# A nanobody against nitrogen regulatory protein P-II

The target is nitrogen regulatory protein P-II from the Terrabacteria group: MKLMVFILNKVEVLEDLLREFNTAGIHGATILTSTGMARALHGNDEESPLFGSLRALLDPGREENRTLLLVLRDEQVHAAVSVIQGVVGDLNKPDTGIVFTLPIDLVEGVRK

The starting nanobody, numbered sequentially along its chain, is: EVQLVESGGGLVQAGGSLRLSCVASGITELTPYMAWYRQPPGNERDWVATIVRDYIDYADSVKGRFTVSRDNAKNTLYLQMNSLEPEDTATYYCWDGKRDIWGQGTLVTVSS

Backbone model:
Amino acid sequence: MKLMVFILNKVEVLEDLLREFNTAGIHGATILTSTGMARALHGNDEESPLFGSLRALLDPGREENRTLLLVLRDEQVHAAVSVIQGVVGDLNKPDTGIVFTLPIDLVEGVRK
Amino acid sequence: EVQLVESGGGLVQAGGSLRLSCVASGITELTPYMAWYRQPPGNERDWVATIVRDYIDYADSVKGRFTVSRDNAKNTLYLQMNSLEPEDTATYYCWDGKRDIWGQGTLVTVSS
């Protein structure tokens, strides 16, 4: 089993991505709202007065991305990556996202 | 009952070509998500290629040499293998990722 972590910057394609995962037989994903370090540190761009920078940190809806957590069988990993690239495009391009997997030593819990 | 049957394997000299077929029975059309895997003798199963709708992705080791296609009228997924190398020797499996169904495999042997 693998834990896949996908950080999705193109939040507008989230619904399409979830539908394609389901078509591919991938039925479980946990979706977190998240913010990248660069956006958390920048307020109103070139001017960074104390209040401007703090205001940007407190308005996450403007620069939020999504982090998807998937528990996958080993044979599903490349499938999931292919679904992601089919929906999002070339992940090597800037501002698309990043995907990686970790081995899971122990999995417990039955999903419905 | 849905079944996948691979065919087209055999013995071929290095540099040669083969086309594998995966015929699906018990369904009216292939799912949008299929894949090819291979298992070299005495080794684990390796990912070869994935097709998701019109998006196709390949393992680096086969990119440029192998091509996936489908014929929905015949419920058949194809793997065209060109410029075969001895390292391509394996049993090749097709996979329906939505149904989690594997074929029984077809053996490809590439001789020097």

Every structure and binding outcome here comes from prediction rather than measurement.

## CDR2 and the salt bridges

Once the V52L+D57P variant is adopted, the binder is predicted to hold the target more tightly. Leu52 keeps valine's packing against target Val83 but leaves Ser82, and Pro57 gives up aspartate's hydrogen bond to target Gln85. Binder Thr50 and Lys98 gain hydrogen bonds to target Ser82 and the Asn22 backbone, which may compensate. Both mutations are carried forward.

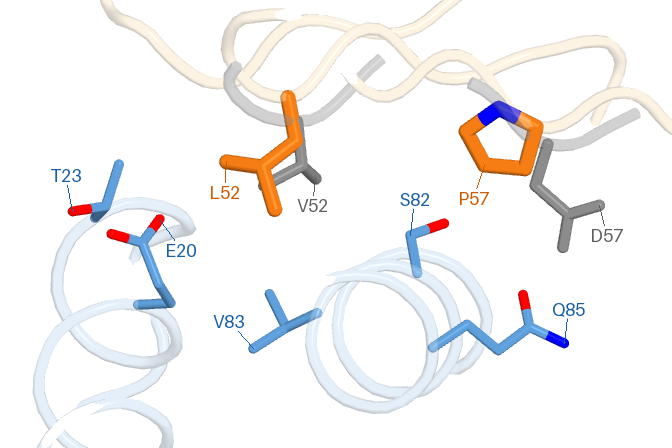
V52L+D57P near target Ser82, Val83 and Gln85, with old side chains gray, new ones orange and target residues blue. Each close-up shows one of several predicted models, with close polar atoms joined by dashes; some don't hold up in repeat predictions, and the text doesn't count them.

When R53H+D100Q is modeled, the complex is destabilized. The salt bridges from binder Arg53 to target Glu20 and from binder Asp100 to target Arg73 both become hydrogen bonds. Gln100 also reaches the target's Gly25 backbone, but neutral partners seem a poor exchange for complementary charges.

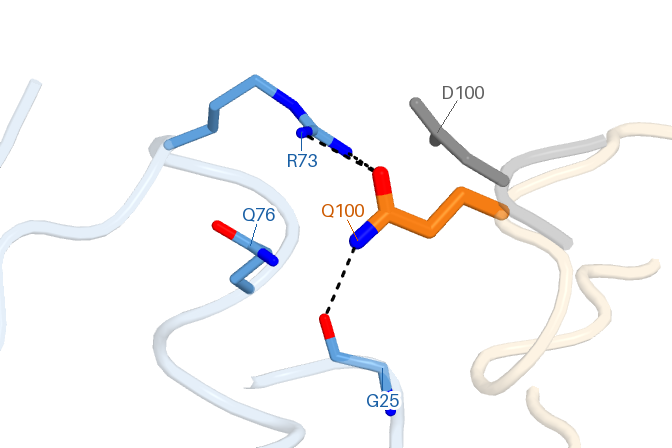
D100Q beside target Gly25 and Arg73.

With L52Q+Y55I introduced, predicted affinity falls sharply. Binder Tyr55 lies across target Ser82, Gln85 and Gly86 and hydrogen-bonds to Gln85, whereas isoleucine only grazes Gly86. Gln52 adds a bond to the target's Ser82 backbone but places a polar amide against nonpolar Val83. Either change could be costly.

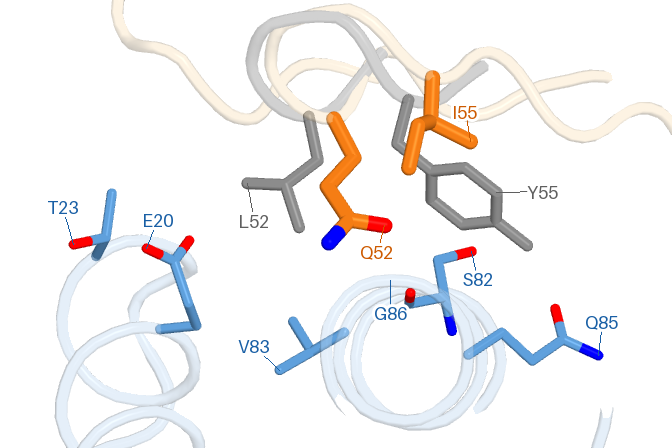
L52Q+Y55I beside target Ser82, Val83, Gln85 and Gly86.

## CDR1 and CDR2 on the target helices

Carrying P32N+L52F, the modeled complex appears far less stable than the best design so far. Beforehand, binder Pro32 rests on target Thr23 and Leu52 on target Val83. The variant cannot be placed reliably on the target, so no new contacts explain the loss.

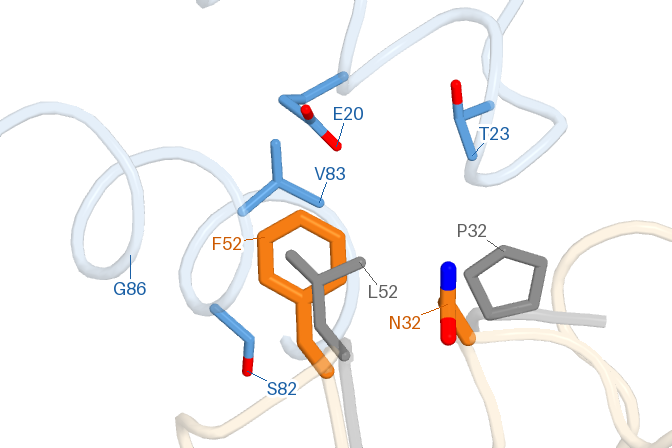
P32N+L52F with target Thr23 and Val83.

Once R53H+Y55T is in place, the binder is expected to bind much more loosely. The mutations remove both the arginine paired with target Glu20 and the ring covering target Ser82, Gln85 and Gly86. The combined loss may be too much, although the modeled binding geometry is too uncertain to interpret.

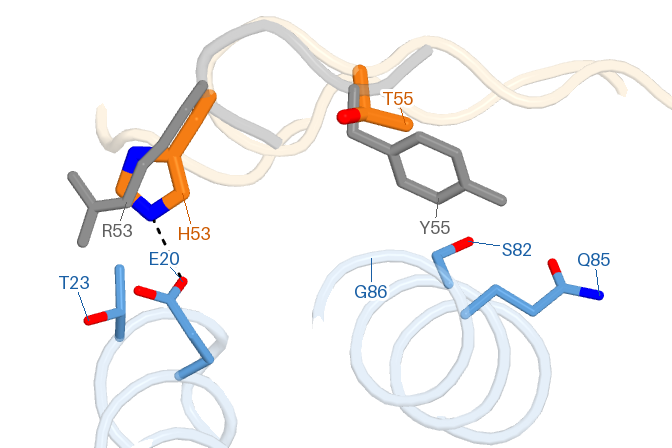
R53H+Y55T with target Glu20, Ser82 and Gln85.

When Y33L is modeled, the complex is destabilized. In CDR1, leucine retains tyrosine's packing on target Ala24 and Ala79 but misses Thr23. Binder Pro32 also leaves Thr23, and Lys98 loses its bond to target Asn22. The longer aromatic side chain appears to span this patch better.

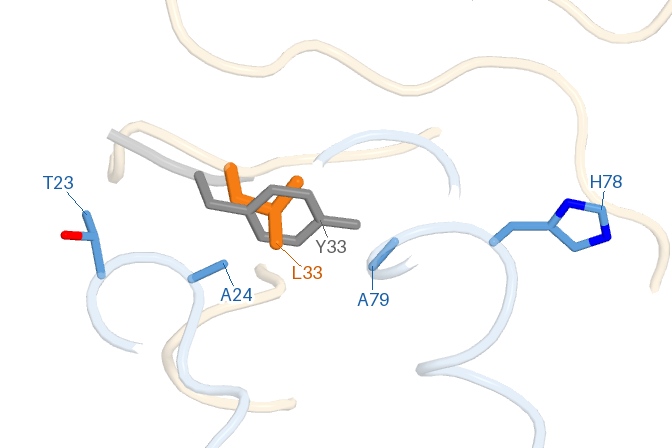
Y33L beside target Thr23, Ala24 and Ala79.

With Y55S introduced, computed affinity falls. Serine makes no lasting contact where tyrosine covered target Ser82, Gln85 and Gly86, and binder Leu52 slips from target Val83 to Ser82. This single mutation shows that Tyr55 contributes, without separating its ring from its hydroxyl.

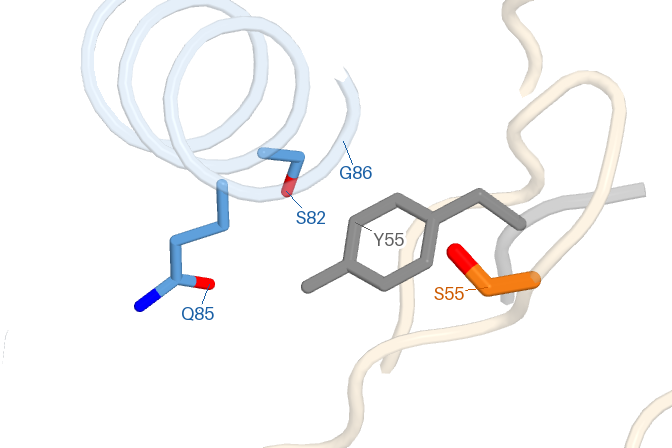
Y55S opposite target Ser82, Gln85 and Gly86.

## CDR3 and the neighboring loops

Carrying Y55N+G97I, the modeled complex appears less stable than the best design so far. In CDR3, Gly97 only brushes target Ala24 and Gly25, while isoleucine packs against Ala24 and Ala79. Asn55, however, keeps just a light touch on target Ser82 and Gly86. Losing the tyrosine probably outweighs any gain at position 97.

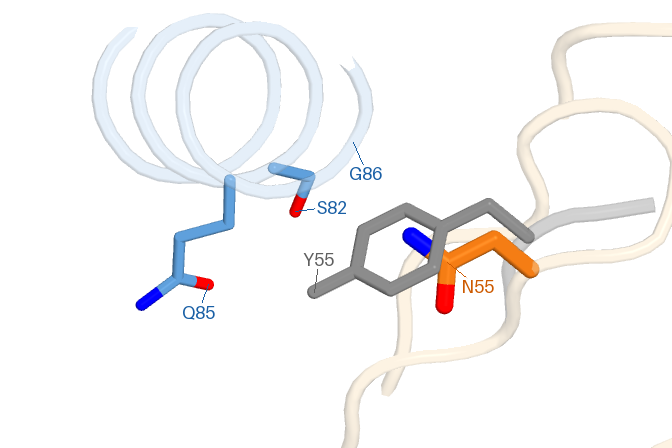
Y55N opposite target Ser82, Gln85 and Gly86.

Once G97F is adopted, the binder is predicted to bind more tightly. The new ring settles against target Ala24 and Ala79, whose small methyl side chains plausibly offer a nonpolar surface that glycine left uncovered. Binder Lys98 moves its hydrogen bond from the target's Asn22 backbone to that of Thr23 and packs on Ala24, while binder Pro32 and Tyr33 give up some packing. The mutation is carried forward.

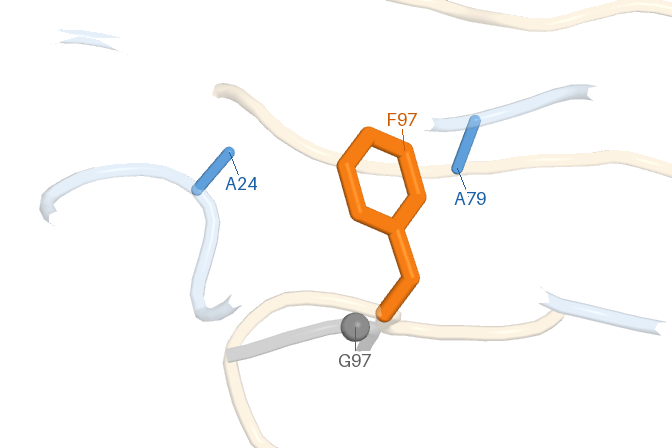
G97F beside target Ala24 and Ala79.

When P57R+W95L is modeled, the complex is destabilized and the binder shifts position. Arg57 trades proline's contact with target Ser82 for packing on Gln85, Gly86 and Gly89 and backbone hydrogen bonds to Gly86 and Val87. Leu95 meets target His78, abandoning tryptophan's place on Glu75 and Gln76. Binder framework residues Tyr37 and Trp47 lose their original partners, and the new contacts apparently do not repay the disruption.

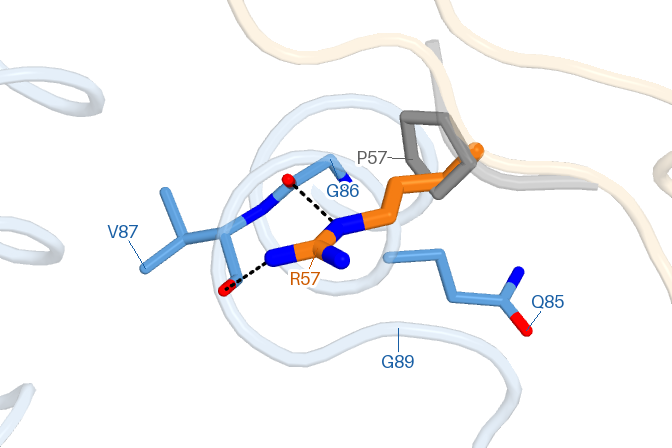
P57R near target Gln85, Gly86, Val87 and Gly89, with the old binder laid onto the new pose.

With Y33T+F97V introduced, predicted affinity falls. Thr33 keeps target Ala24 but loses Thr23, and Val97 scarcely reaches the two target alanines that phenylalanine covered. Binder Lys98 also loses its bond to Thr23. Both branched replacements seem too short for this surface.

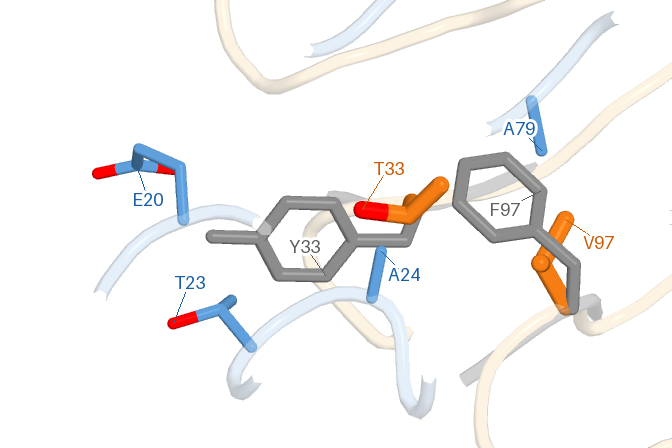
Y33T+F97V beside target Thr23, Ala24 and Ala79.

## CDR2 along the helix from Ser82 to Gly86

Carrying L52V+Y55F, the modeled complex appears more stable than the best design so far. The restored Val52 touches both target Ser82 and Val83, and binder Arg53 regains packing on target Glu20. Phe55 preserves tyrosine's packing without the hydrogen bond to target Gln85, suggesting that the ring matters more than the hydroxyl. Neither mutation can be credited alone, and both are carried forward.

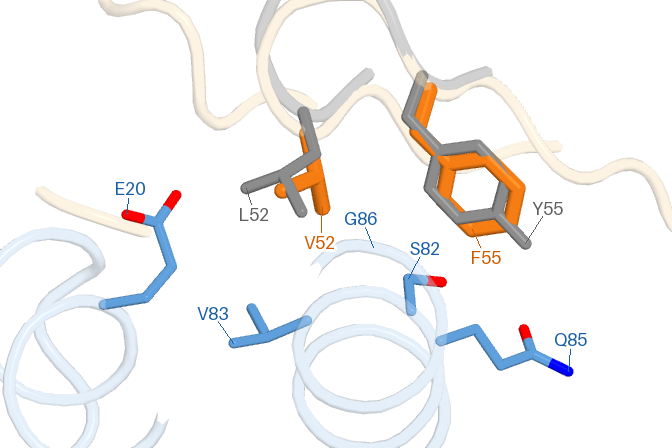
L52V+Y55F near target Glu20, Ser82, Val83 and Gln85.

Once F55N+F97I is in place, the binder is expected to bind far more loosely. Asn55 exchanges broad ring packing for a hydrogen bond to the target's Ser82 backbone, while binder Thr50 loses its bond to that serine. Ile97 still meets target Ala79, so the contacts point more toward position 55 as the cause.

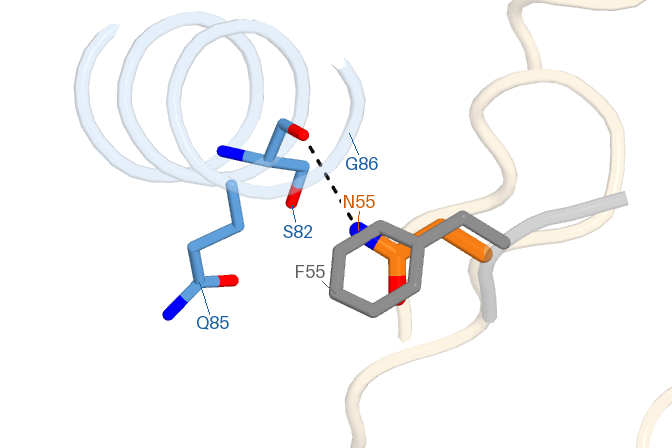
F55N beside target Ser82, Gln85 and Gly86.

When V52Y+P57S is modeled, the complex is destabilized. Tyr52 keeps valine's contacts and adds packing on target Gly86 and a hydrogen bond to Glu20. Yet binder Tyr33 loses Glu20, Thr50 loses its bond to target Ser82, and Ser57 hardly touches the serine on which proline rested. The larger residue at 52 may gain contacts at its neighbors' expense.

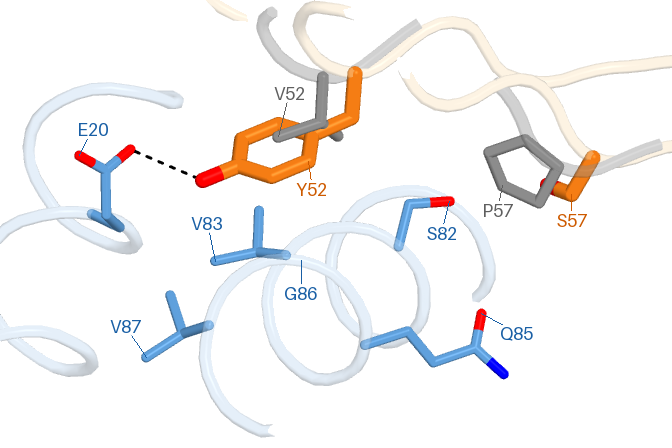
V52Y+P57S near target Glu20, Ser82, Val83 and Gly86.

With F55R+F97Y introduced, computed affinity falls. Arg55 lies along target Gln85 and Gly86 and bonds to the Ser82 backbone, but no longer packs on that serine. Binder Pro57 also leaves Ser82, and Thr50 loses its bond there. Tyr97 keeps phenylalanine's contact with target Ala79, making the disturbance around Ser82 the likelier explanation.

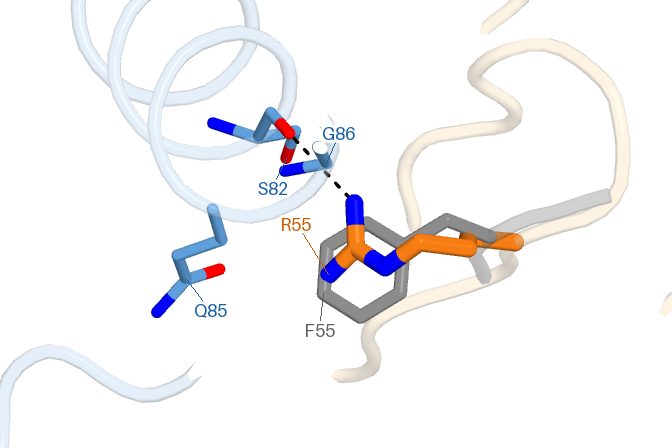
F55R beside target Ser82, Gln85 and Gly86.

Carrying V52D+F55Y, the modeled complex appears far less stable than the best design so far. Asp52 forfeits packing on target Ser82 and Val83 and brings a negative charge close to Glu20. Tyr55 keeps the ring contacts and regains its bond to target Gln85. Since tyrosine served in earlier best designs, the aspartate is probably the main liability.

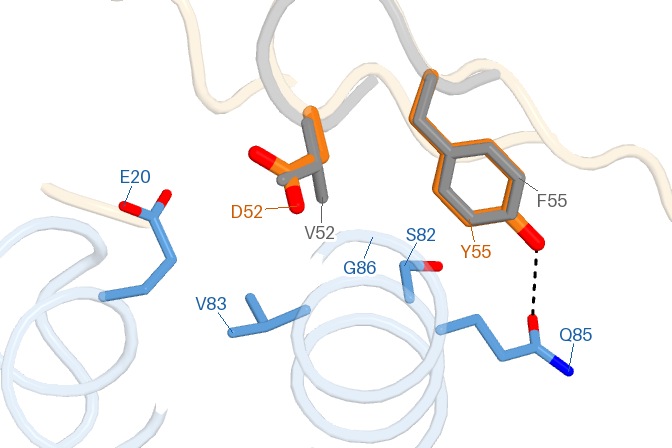
V52D+F55Y near target Glu20, Val83 and Gln85.

Once F55L+F97I is in place, the binder is predicted to bind much more loosely. Leu55 retains target Gln85 but loses Ser82 and Gly86, while Ile97 still touches target Ala79. The two effects are not separated, but nonpolar character alone seems unable to replace this pair of flat rings.

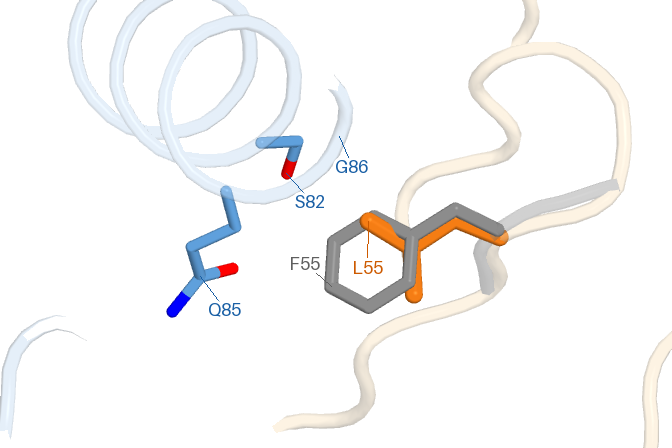
F55L beside target Ser82, Gln85 and Gly86.

## The whole interface

The best design overall carries Y55F+D57P+G97F, with position 52 back at valine. Its interface is confidently modeled, and it is predicted to bind far better than the starting nanobody.

Its sequence is: EVQLVESGGGLVQAGGSLRLSCVASGITELTPYMAWYRQPPGNERDWVATIVRDFIPYADSVKGRFTVSRDNAKNTLYLQMNSLEPEDTATYYCWDFKRDIWGQGTLVTVSS

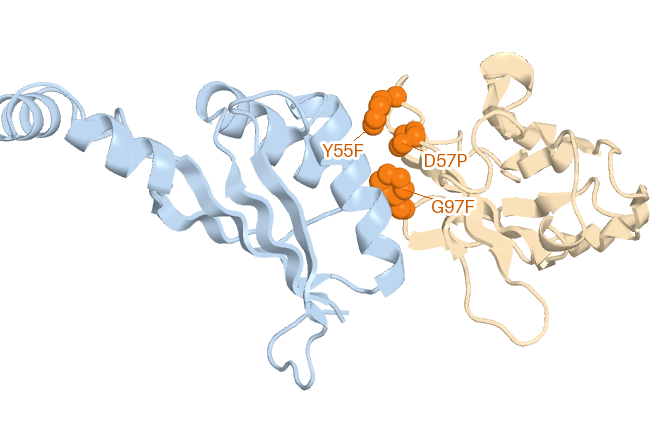
The final complex, with the target pale blue, the binder pale orange and the side chains changed by Y55F+D57P+G97F as orange spheres.

The predictions favor aromatic rings laid over small residues in the target's helices: binder Phe55 across Ser82, Gln85 and Gly86, Phe97 on Ala79, and Tyr33 over Thr23 and Ala24. They also favor a modest nonpolar side chain at binder position 52, against target Val83, with binder Thr50 and Pro57 holding target Ser82.

Around this core, the favored designs keep the salt bridges from binder Arg53 to target Glu20 and from binder Asp100 to target Arg73. They also keep binder Trp95 on target Glu75 and Gln76, supported by the framework's Tyr37, Trp47 and Trp102. The evidence for the charges and Trp95 comes from paired mutations, and the framework positions are untested.

The predictions argue against replacing the rings with smaller or flexible side chains, and against polar, acidic or aromatic residues at binder position 52. On this surface, an added hydrogen bond is seldom expected to make up for lost packing.